The target is a putative pre-16S rRNA nuclease from Lactobacillus acidophilus.

Target sequence: MRLLGLDVGSKTVGVAISDELGITAQKLETIQIDETKYNFGMRPLKKLVRQYDVDGFVLGLPKNMDGTSGNSVARSKAYGKRLEEKFNLPVYYSDERLTTIESRRVLIEDAGMHDRKKRKQVIDQMAAVLILQNYLDLHRKD

Starting nanobody, numbered sequentially along the chain: QVQLVETGGGLVQPGGSLRLSCTASGFPLIYFQNTWYRQAPGKQRELVAVIRPRSTETNYTDSVRGRFTISRDNTKNMVYLQMNSLKPEDTAVYYCNVQLLGSWGQGTQVTVSS

Predicted complex (target, then binder):
Amino acid sequence: MRLLGLDVGSKTVGVAISDELGITAQKLETIQIDETKYNFGMRPLKKLVRQYDVDGFVLGLPKNMDGTSGNSVARSKAYGKRLEEKFNLPVYYSDERLTTIESRRVLIEDAGMHDRKKRKQVIDQMAAVLILQNYLDLHRKD
Amino acid sequence: QVQLVETGGGLVQPGGSLRLSCTASGFPLIYFQNTWYRQAPGKQRELVAVIRPRSTETNYTDSVRGRFTISRDNTKNMVYLQMNSLKPEDTAVYYCNVQLLGSWGQGTQVTVSS
């Protein structure tokens, strides 16, 4: 089962990909989009879906506790509907709250990363990976 | 910055064993998901083994399950891949990776040939 994890923003879509067994997620690329020109990144996604024989998508739901997510729930769900219509593949959703809390704990408390700007940069760059990895962990039978 | 260095590769006969090591500077590896990937010529990089953050929980791709063991030594800040019963199909460059930091090593060549 190969999935794409997507972090949908207003100007970019971060893309992560799973291994074939759905064990771990890795960063794949960042797609530039422009909602004002109706560019939602479907052409690059179509290439990735075909290249890697993708079986579905995982989208993050924005956090509702501290507002650190770059996506709204409405934007994510609208993007998910576009994916279902374009690719006829299942779209799953992952709660970003747990992923962000765990990432901050690791970066601040466990790894000793005290620079708030550096922590935010890592989380923002790896958001799609965190979304996908959280989904894989929660849906693993082992 | 996190720097990862893989060592322990080499030429080995089928049925032999090797132990790969990945050392890190800058951050304790225990707090991150650590993985081994491999890439054979002309093929895509594929997952080999994973060890979870703050845990001894591991997982493996099917082709190495029962033959390879991933482990972590927290006092030396190292991750290992013990490879037993090696086959020619295991020939590849092996990479260690720290997922949340997006860090990869340079890779170490493993060649299984008689």
């Amino acid at each position: 089962m190969r999935l794409l994890g997507l972090d949908v923003g207003s100007k970019t879509v971060g893309v992560a990909i799973s291994d074939e067994l759905g064990i771990t997620a890795q960063k794949l690329e960042t797609i530039q989009i422009d909602e004002t020109k109706y560019n939602f990144g479907m052409r690059p996604l179509k290439k990735l879906v075909r290249q890697y024989d993708v079986d579905g998508f995982v989208l993050g739901l924005p956090k509702n506790m501290d507002g650190t997510s770059g996506n709204s729930v409405a934007r994510s769900k609208a993007y998910g509907k576009r994916l279902e219509e374009k690719f006829n593949l299942p779209v799953y959703y992952s709660d970003e709250r747990l992923t962000t809390i765990e990432s901050r704990r690791v970066l601040i408390e466990d790894a000793g990363m005290h620079d708030r700007k550096k922590r935010k940069q890592v989380i923002d760059q790896m958001a799609a990976v965190l979304i996908l990895q959280n989904y894989l962990d929660l849906h693993r039978k082992d | 910055q996190v720097q990862l260095v893989e060592t322990g590769g080499g030429l080995v006969q089928p049925g032999g064993s090797l132990r790969l090591s990945c050392t890190a500077s800058g951050f304790p590896l225990i707090y991150f998901q650590n993985t081994w990937y491999r890439q054979a010529p002309g093929k895509q990089r594929e997952l080999v083994a994973v060890i979870r953050p703050r845990s001894t929980e591991t997982n493996y791709t099917d082709s190495v399950r029962g033959r390879f063991t991933i482990s972590r030594d927290n006092t030396k800040n190292m991750v290992y891949l013990q490879m037993n019963s090696l086959k020619p199909e295991d020939t590849a460059v092996y990479y260690c990776n720290v997922q949340l930091l997006g860090s990869w090593g340079q890779g170490t060549q493993v060649t299984v040939s008689s």

Every structure and binding outcome here is predicted by computation, and none is measured.

The first mutant is Gln99Phe, in the binder's CDR3. Gln99 hydrogen-bonds to the target's Ala25 backbone and Gln133, and rests against Val129. I'd call Gln99Phe a predicted loss for binding, and the starting sequence remains the working design. The ring lies against target Val129, Leu130 and Gln133 but cannot make those hydrogen bonds, and binder Asn97 loses its bond to target Gln26. The added hydrophobic contact apparently does not compensate.

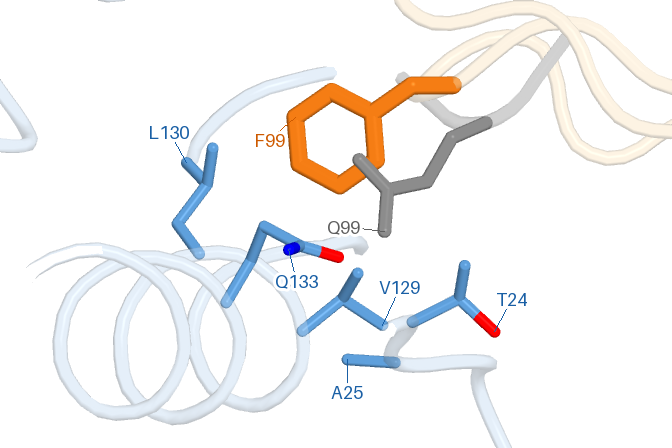
Gln99Phe near target Ala25, Val129, Leu130 and Gln133, with the old side chain gray, the new one orange and target residues blue. Only one of the repeated predictions is pictured each time, with dashes for its possible hydrogen bonds; some don't hold up in repeat predictions, and the text doesn't count them.

Next, Gln33His in CDR1 comes with Asn97Gln and Leu100Tyr in CDR3. On the target, Gln33 hydrogen-bonds to Thr24 and Gln133, Asn97 bonds to Gln26, and Leu100 touches Leu130. Compared with the working design, the trio produces equivalent predicted binding and is not kept. His33 touches the same partners without hydrogen bonds, Gln97 only grazes Gln26, and Tyr100 covers both Val129 and Leu130. Gains and losses may cancel, but I cannot separate them.

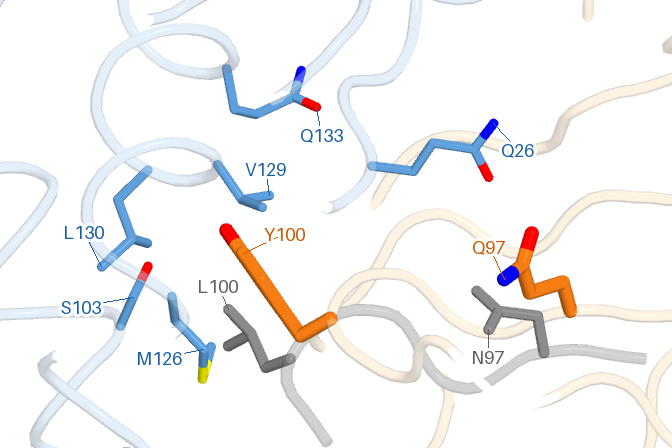
Leu100Tyr and Asn97Gln, with target Gln26, Val129 and Leu130.

Another mutant combines Phe32Ile and Gln33Leu in CDR1 with Arg52Tyr in CDR2. Phe32 sits against target Val106 and Ala111, and Gln33 bonds to Thr24 and Gln133. Arg52 forms a salt bridge with target Asp137 but also lies near the positive Arg140. This variant is predicted to perform worse than the working design. Ile32 has no lasting contact, Leu33 only brushes its former partners, and Tyr52 leans on Arg140 without the salt bridge. Any of these losses could contribute.

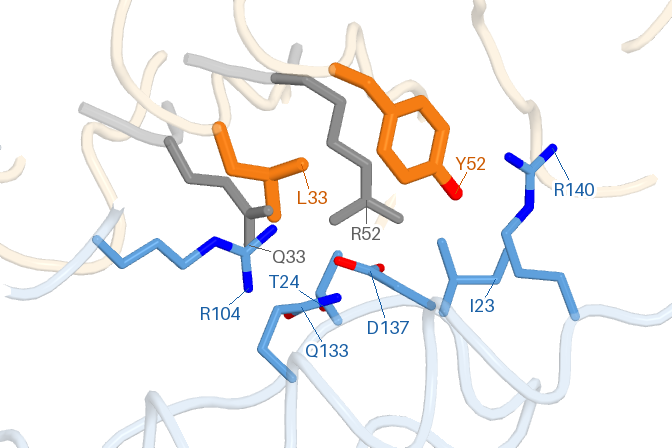
Arg52Tyr and Gln33Leu, with target Thr24, Gln133, Asp137 and Arg140.

Val50Thr puts a hydroxyl on a CDR2 residue that just reaches target Ile23. Once it is introduced, the modelled interaction is essentially unaltered, and valine stays. Threonine makes the same faint contact, as one might expect from its similar shape, although binder Gln33 loses its bond to target Gln133.

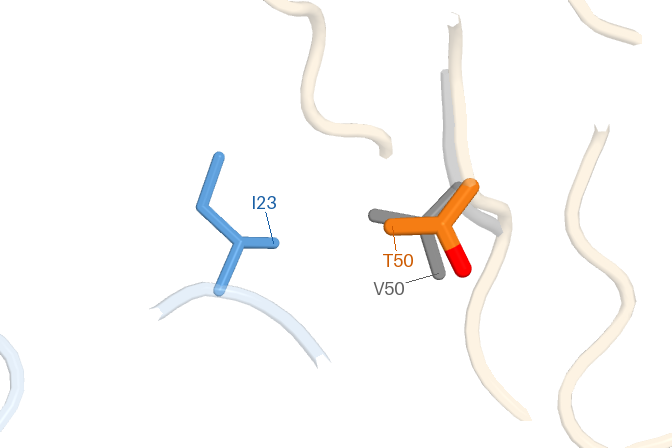
Val50Thr beside target Ile23.

Asn59Ser shortens another CDR2 residue, one that lies against target Ile23. With it, the binder is expected to grip about as tightly as the working design, which stands. Serine keeps the contact, and binder Val50 settles against target Ile23 and Thr24. The amide seems dispensable here.

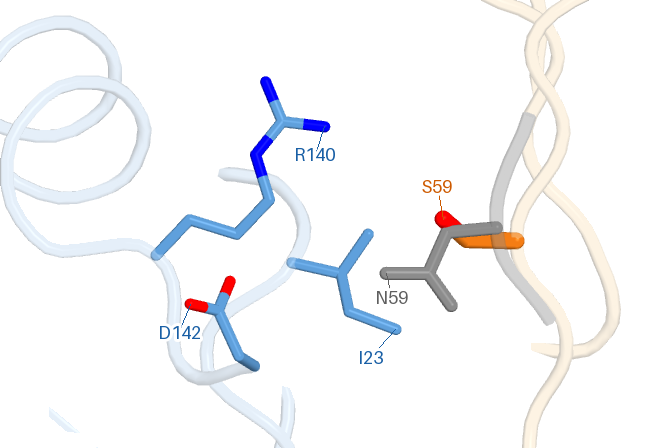
Asn59Ser, with target Ile23, Arg140 and Asp142.

Arg52Asp reverses the charge of the binder residue that pairs with target Asp137 and sits near Arg140. I'd call it neutral for predicted binding, so it is set aside. Asp52 hardly reaches Arg140, while binder Val50 gains contact with target Ile23 and Thr24. Binder Glu57 loses its salt bridge to Arg140, and Gln33 its bond to target Gln133. Relief from repulsion may be offset by these lost pairings.

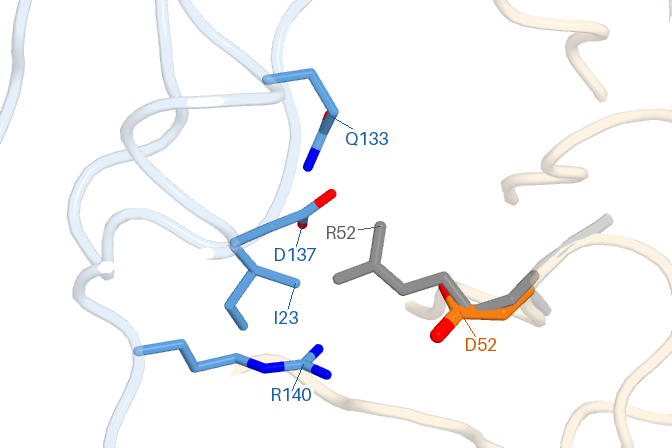
Arg52Asp, with target Asp137 and Arg140.

Leu101Ile alters a CDR3 residue that only skims target Leu107. It produces computed binding equivalent to that of the working design and is not adopted. Isoleucine skims target Met126 instead, and binder Tyr37 and Asn97 lose their hydrogen bonds to target Gln26. Neither side chain is much engaged, which probably explains the indifference.

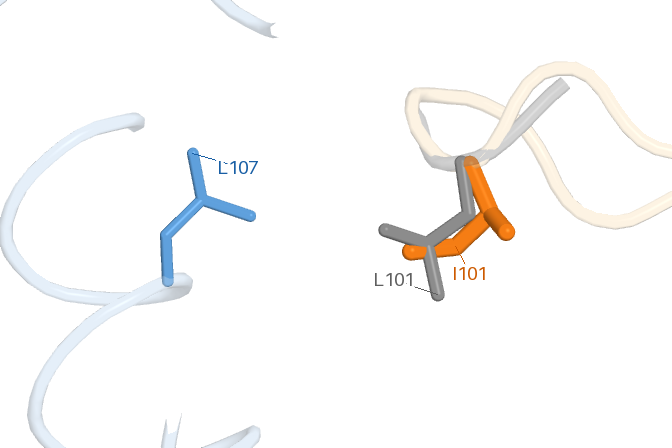
Leu101Ile, with target Leu107.

Arg52Gln places a neutral amide where the binder's arginine meets target Asp137 and Arg140. This variant is predicted to perform better and becomes the working design. Gln52 itself scarcely contacts Arg140. Binder Tyr31 gains target Ala111 and Val50 gains Ile23 and Thr24, while Gln33 loses its bond to Gln133. Aspartate also removed the positive charge, so that alone is not enough. I suspect glutamine relieves the repulsion while sparing the bridge from binder Glu57 to Arg140.

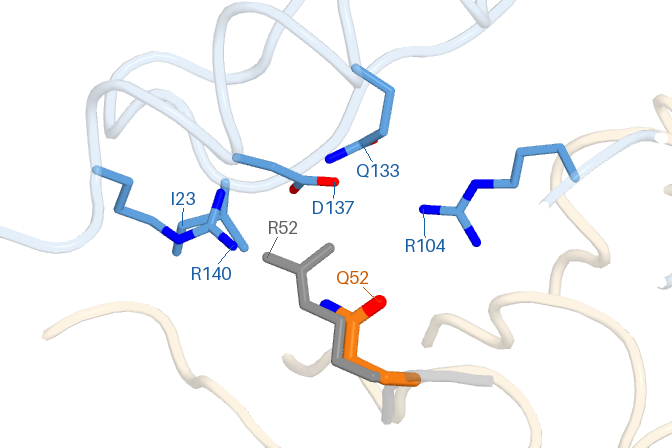
Arg52Gln, with target Ile23, Asp137 and Arg140.

On this background, Gln33Ser trims the CDR1 side chain that hydrogen-bonds to target Thr24. Once it is introduced, the predicted interaction weakens sharply, and it is dropped. Serine makes no persistent contact, binder Leu47 leaves Thr24, and binder Arg54 loses its salt bridge to target Asp110. Serine is polar but probably too short to span the gap.

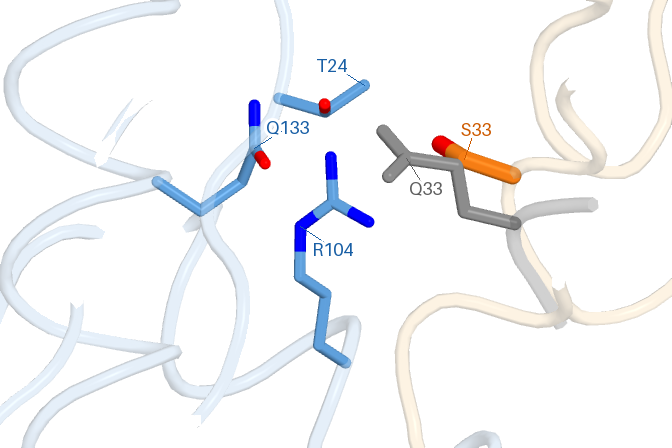
Gln33Ser, with target Thr24 and Gln133.

The next mutant joins Asn59Lys, Leu100Glu and Leu101Ala. On the target, Asn59 touches Ile23, Leu100 lies against Arg104 and Leu130, and Leu101 grazes Met113 and Met126. With these mutations, the binder is expected to grip far more loosely than the working design, which is retained. The pose shifts, leaving Lys59 beside the like-charged target Arg140, Glu100 against Lys27, and Ala101 touching Gln26 and pairing backbones with Lys27. Repulsion and the loss of hydrophobic bulk are both plausible causes.

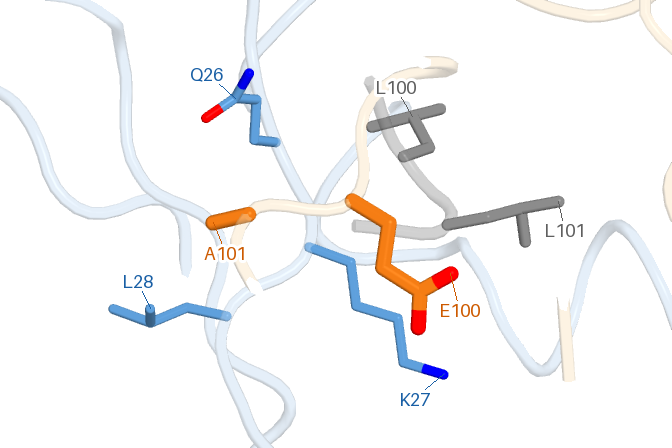
Leu100Glu and Leu101Ala near target Gln26, Lys27 and Leu28, with the old binder laid onto the new pose.

Gln33Leu, now alone, replaces the amide that bonds to target Thr24 with a hydrocarbon of similar size. I'd call it a predicted setback, and glutamine stays. Leucine still touches Thr24 but cannot hydrogen-bond to it. Taken with serine, this suggests that position 33 benefits from both reach and polarity.

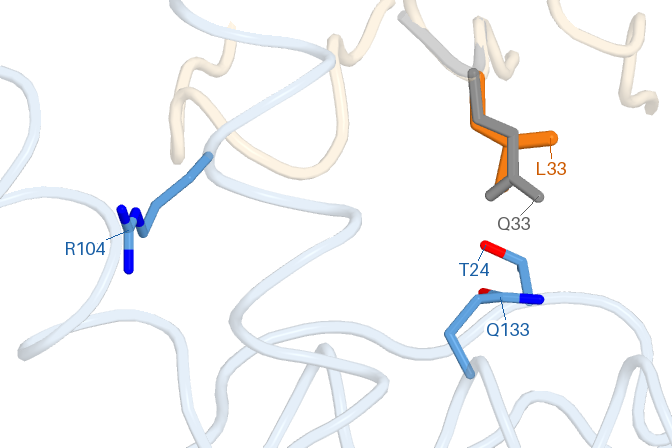
Gln33Leu, with target Thr24 and Gln133.

Phe32Leu and Thr35Arg in CDR1 are then combined with Arg54Lys in CDR2. On the target, Phe32 touches Ala111, Thr35 lightly meets Thr24 and Gln26, and Arg54 lies against Leu107 while pairing with Asp110. The combination produces much looser predicted binding than the working design and is discarded. The model cannot place the binder reliably, so there are no new contacts to interpret. A long arginine might crowd Thr24 and Gln26, but that is a guess.

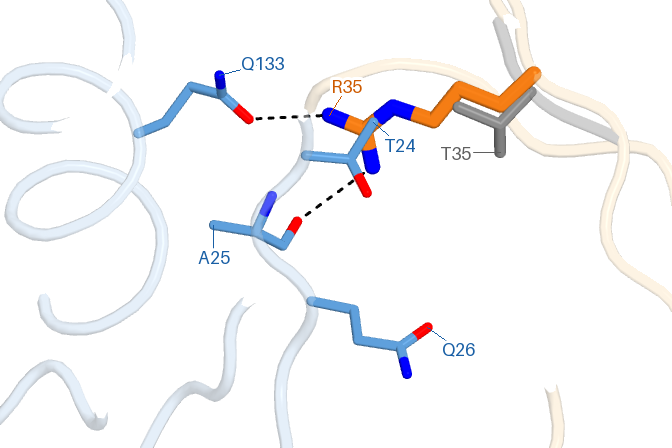
Thr35Arg, with target Thr24, Ala25, Gln26 and Gln133.

Gln99Glu puts a charge on the CDR3 residue that bonds to the target's Ala25 backbone and Gln133 and touches Val129. This variant is predicted to perform far worse than the working design and is not kept. Again, no trustworthy binding arrangement emerges. Glutamate lacks the amide's hydrogen-bond donor, and in this background its charge may find no partner.

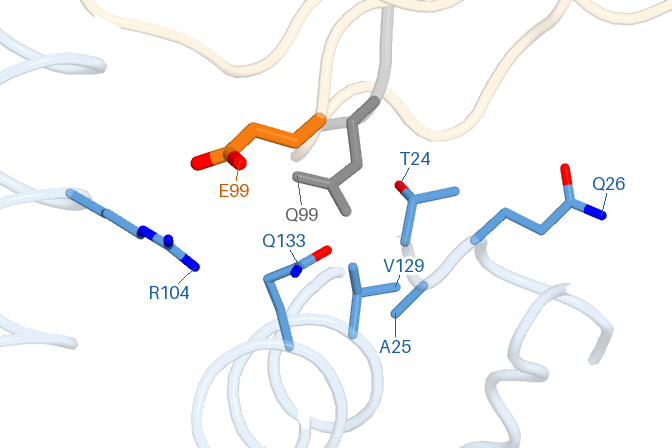
Gln99Glu, with target Ala25, Arg104, Val129 and Gln133.

Leu100Phe enlarges the CDR3 residue lying against target Arg104 and Leu130. Once it is introduced, the modelled interaction strengthens, and this becomes the working design. The ring sits against different target residues, Val122 and Met126. Binder Phe32 moves from Ala111 to Val122, Gln33 regains its bond to Gln133, and the Val98 backbone bonds to Gln26, although Arg54 loses its bridge to Asp110. The two phenylalanines seem to share a hydrophobic patch on the target helix, a setting that suits nonpolar rings.

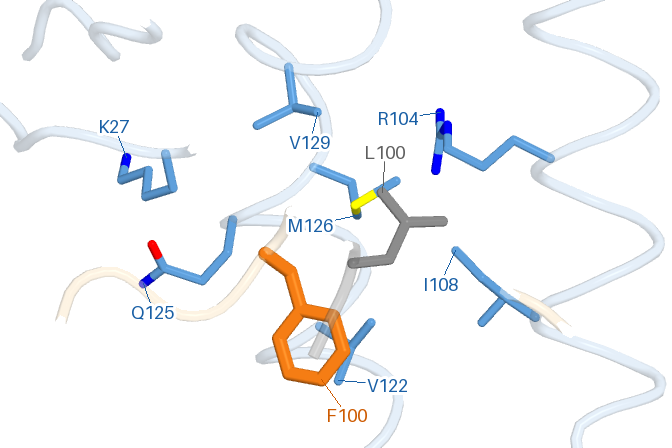
Leu100Phe, with target Arg104, Val122 and Met126.

Ser55Lys in CDR2 then comes with Gln99Glu and Gly102Ala in CDR3. Ser55 has no regular contact, and Gly102 only brushes target Lys27 and Leu28. Gln99 bonds to the target's Ala25 backbone and Gln133, touches Val129, and now also uses its own backbone to bond to Gln26 and Lys27. With these mutations, the binder is expected to grip more tightly than the working design, and all are kept. Glu99 retains those bonds to Gln26 and Lys27, forms a salt bridge with target Arg104, and lies against Met126 and Val129. Ala102 rests on Lys27, while Lys55 remains unengaged. Since Gln99Glu alone was predicted to be so damaging before Leu100Phe, its effect evidently depends on context. Phe100 or Ala102 may position the loop so that the charge meets Arg104, but no single mutation can take the credit.

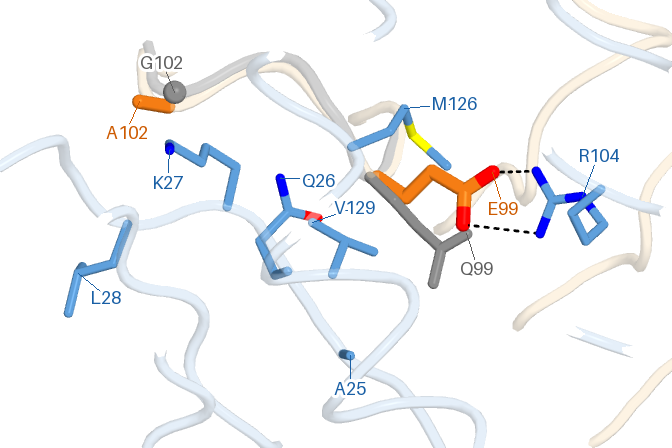
Gln99Glu and Gly102Ala, with target Gln26, Lys27, Arg104, Met126 and Val129.

The best design overall carries Arg52Gln, Ser55Lys, Gln99Glu, Leu100Phe and Gly102Ala. It is predicted to bind far better than the starting nanobody, with a confidently modelled interface.

Final sequence: QVQLVETGGGLVQPGGSLRLSCTASGFPLIYFQNTWYRQAPGKQRELVAVIQPRKTETNYTDSVRGRFTISRDNTKNMVYLQMNSLKPEDTAVYYCNVEFLASWGQGTQVTVSS

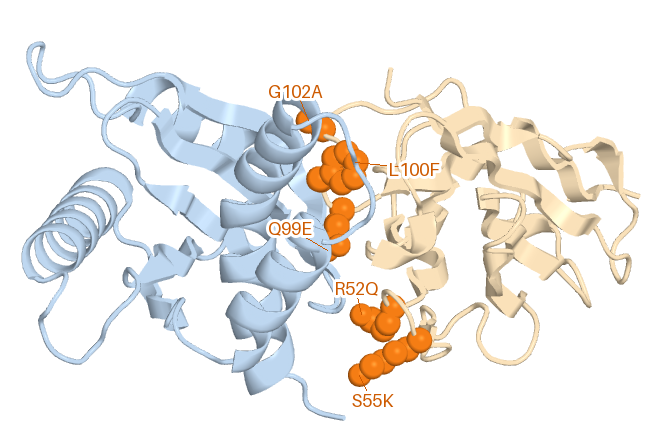
The final complex, with the target pale blue, the binder pale orange and side chains that differ from the start as orange spheres.

For this target, the predictions favor a CDR3 whose backbone hydrogen-bonds along the strand at Gln26 and Lys27, together with phenylalanines at binder positions 32 and 100 covering target Val122 and Met126. Position 33 does best with a long polar side chain, glutamine, reaching target Thr24 and Gln133. Position 52 prefers neutral glutamine to either charge tried near target Asp137 and Arg140. Binder Leu47, Val50 and Asn59 cover the region of target Ile23 and Thr24, and conservative swaps are tolerated at 50 and 59, as they are at 101.

Glutamate at binder position 99, paired with target Arg104, is favored only in the company of Phe100, Ala102 and Lys55. The predictions argue against phenylalanine at 99 and against a short or purely hydrophobic residue at 33. More tentatively, since these came only in combinations, they discourage shrinking Phe32, placing arginine at 35 or lysine at 59, and putting a charge at 100.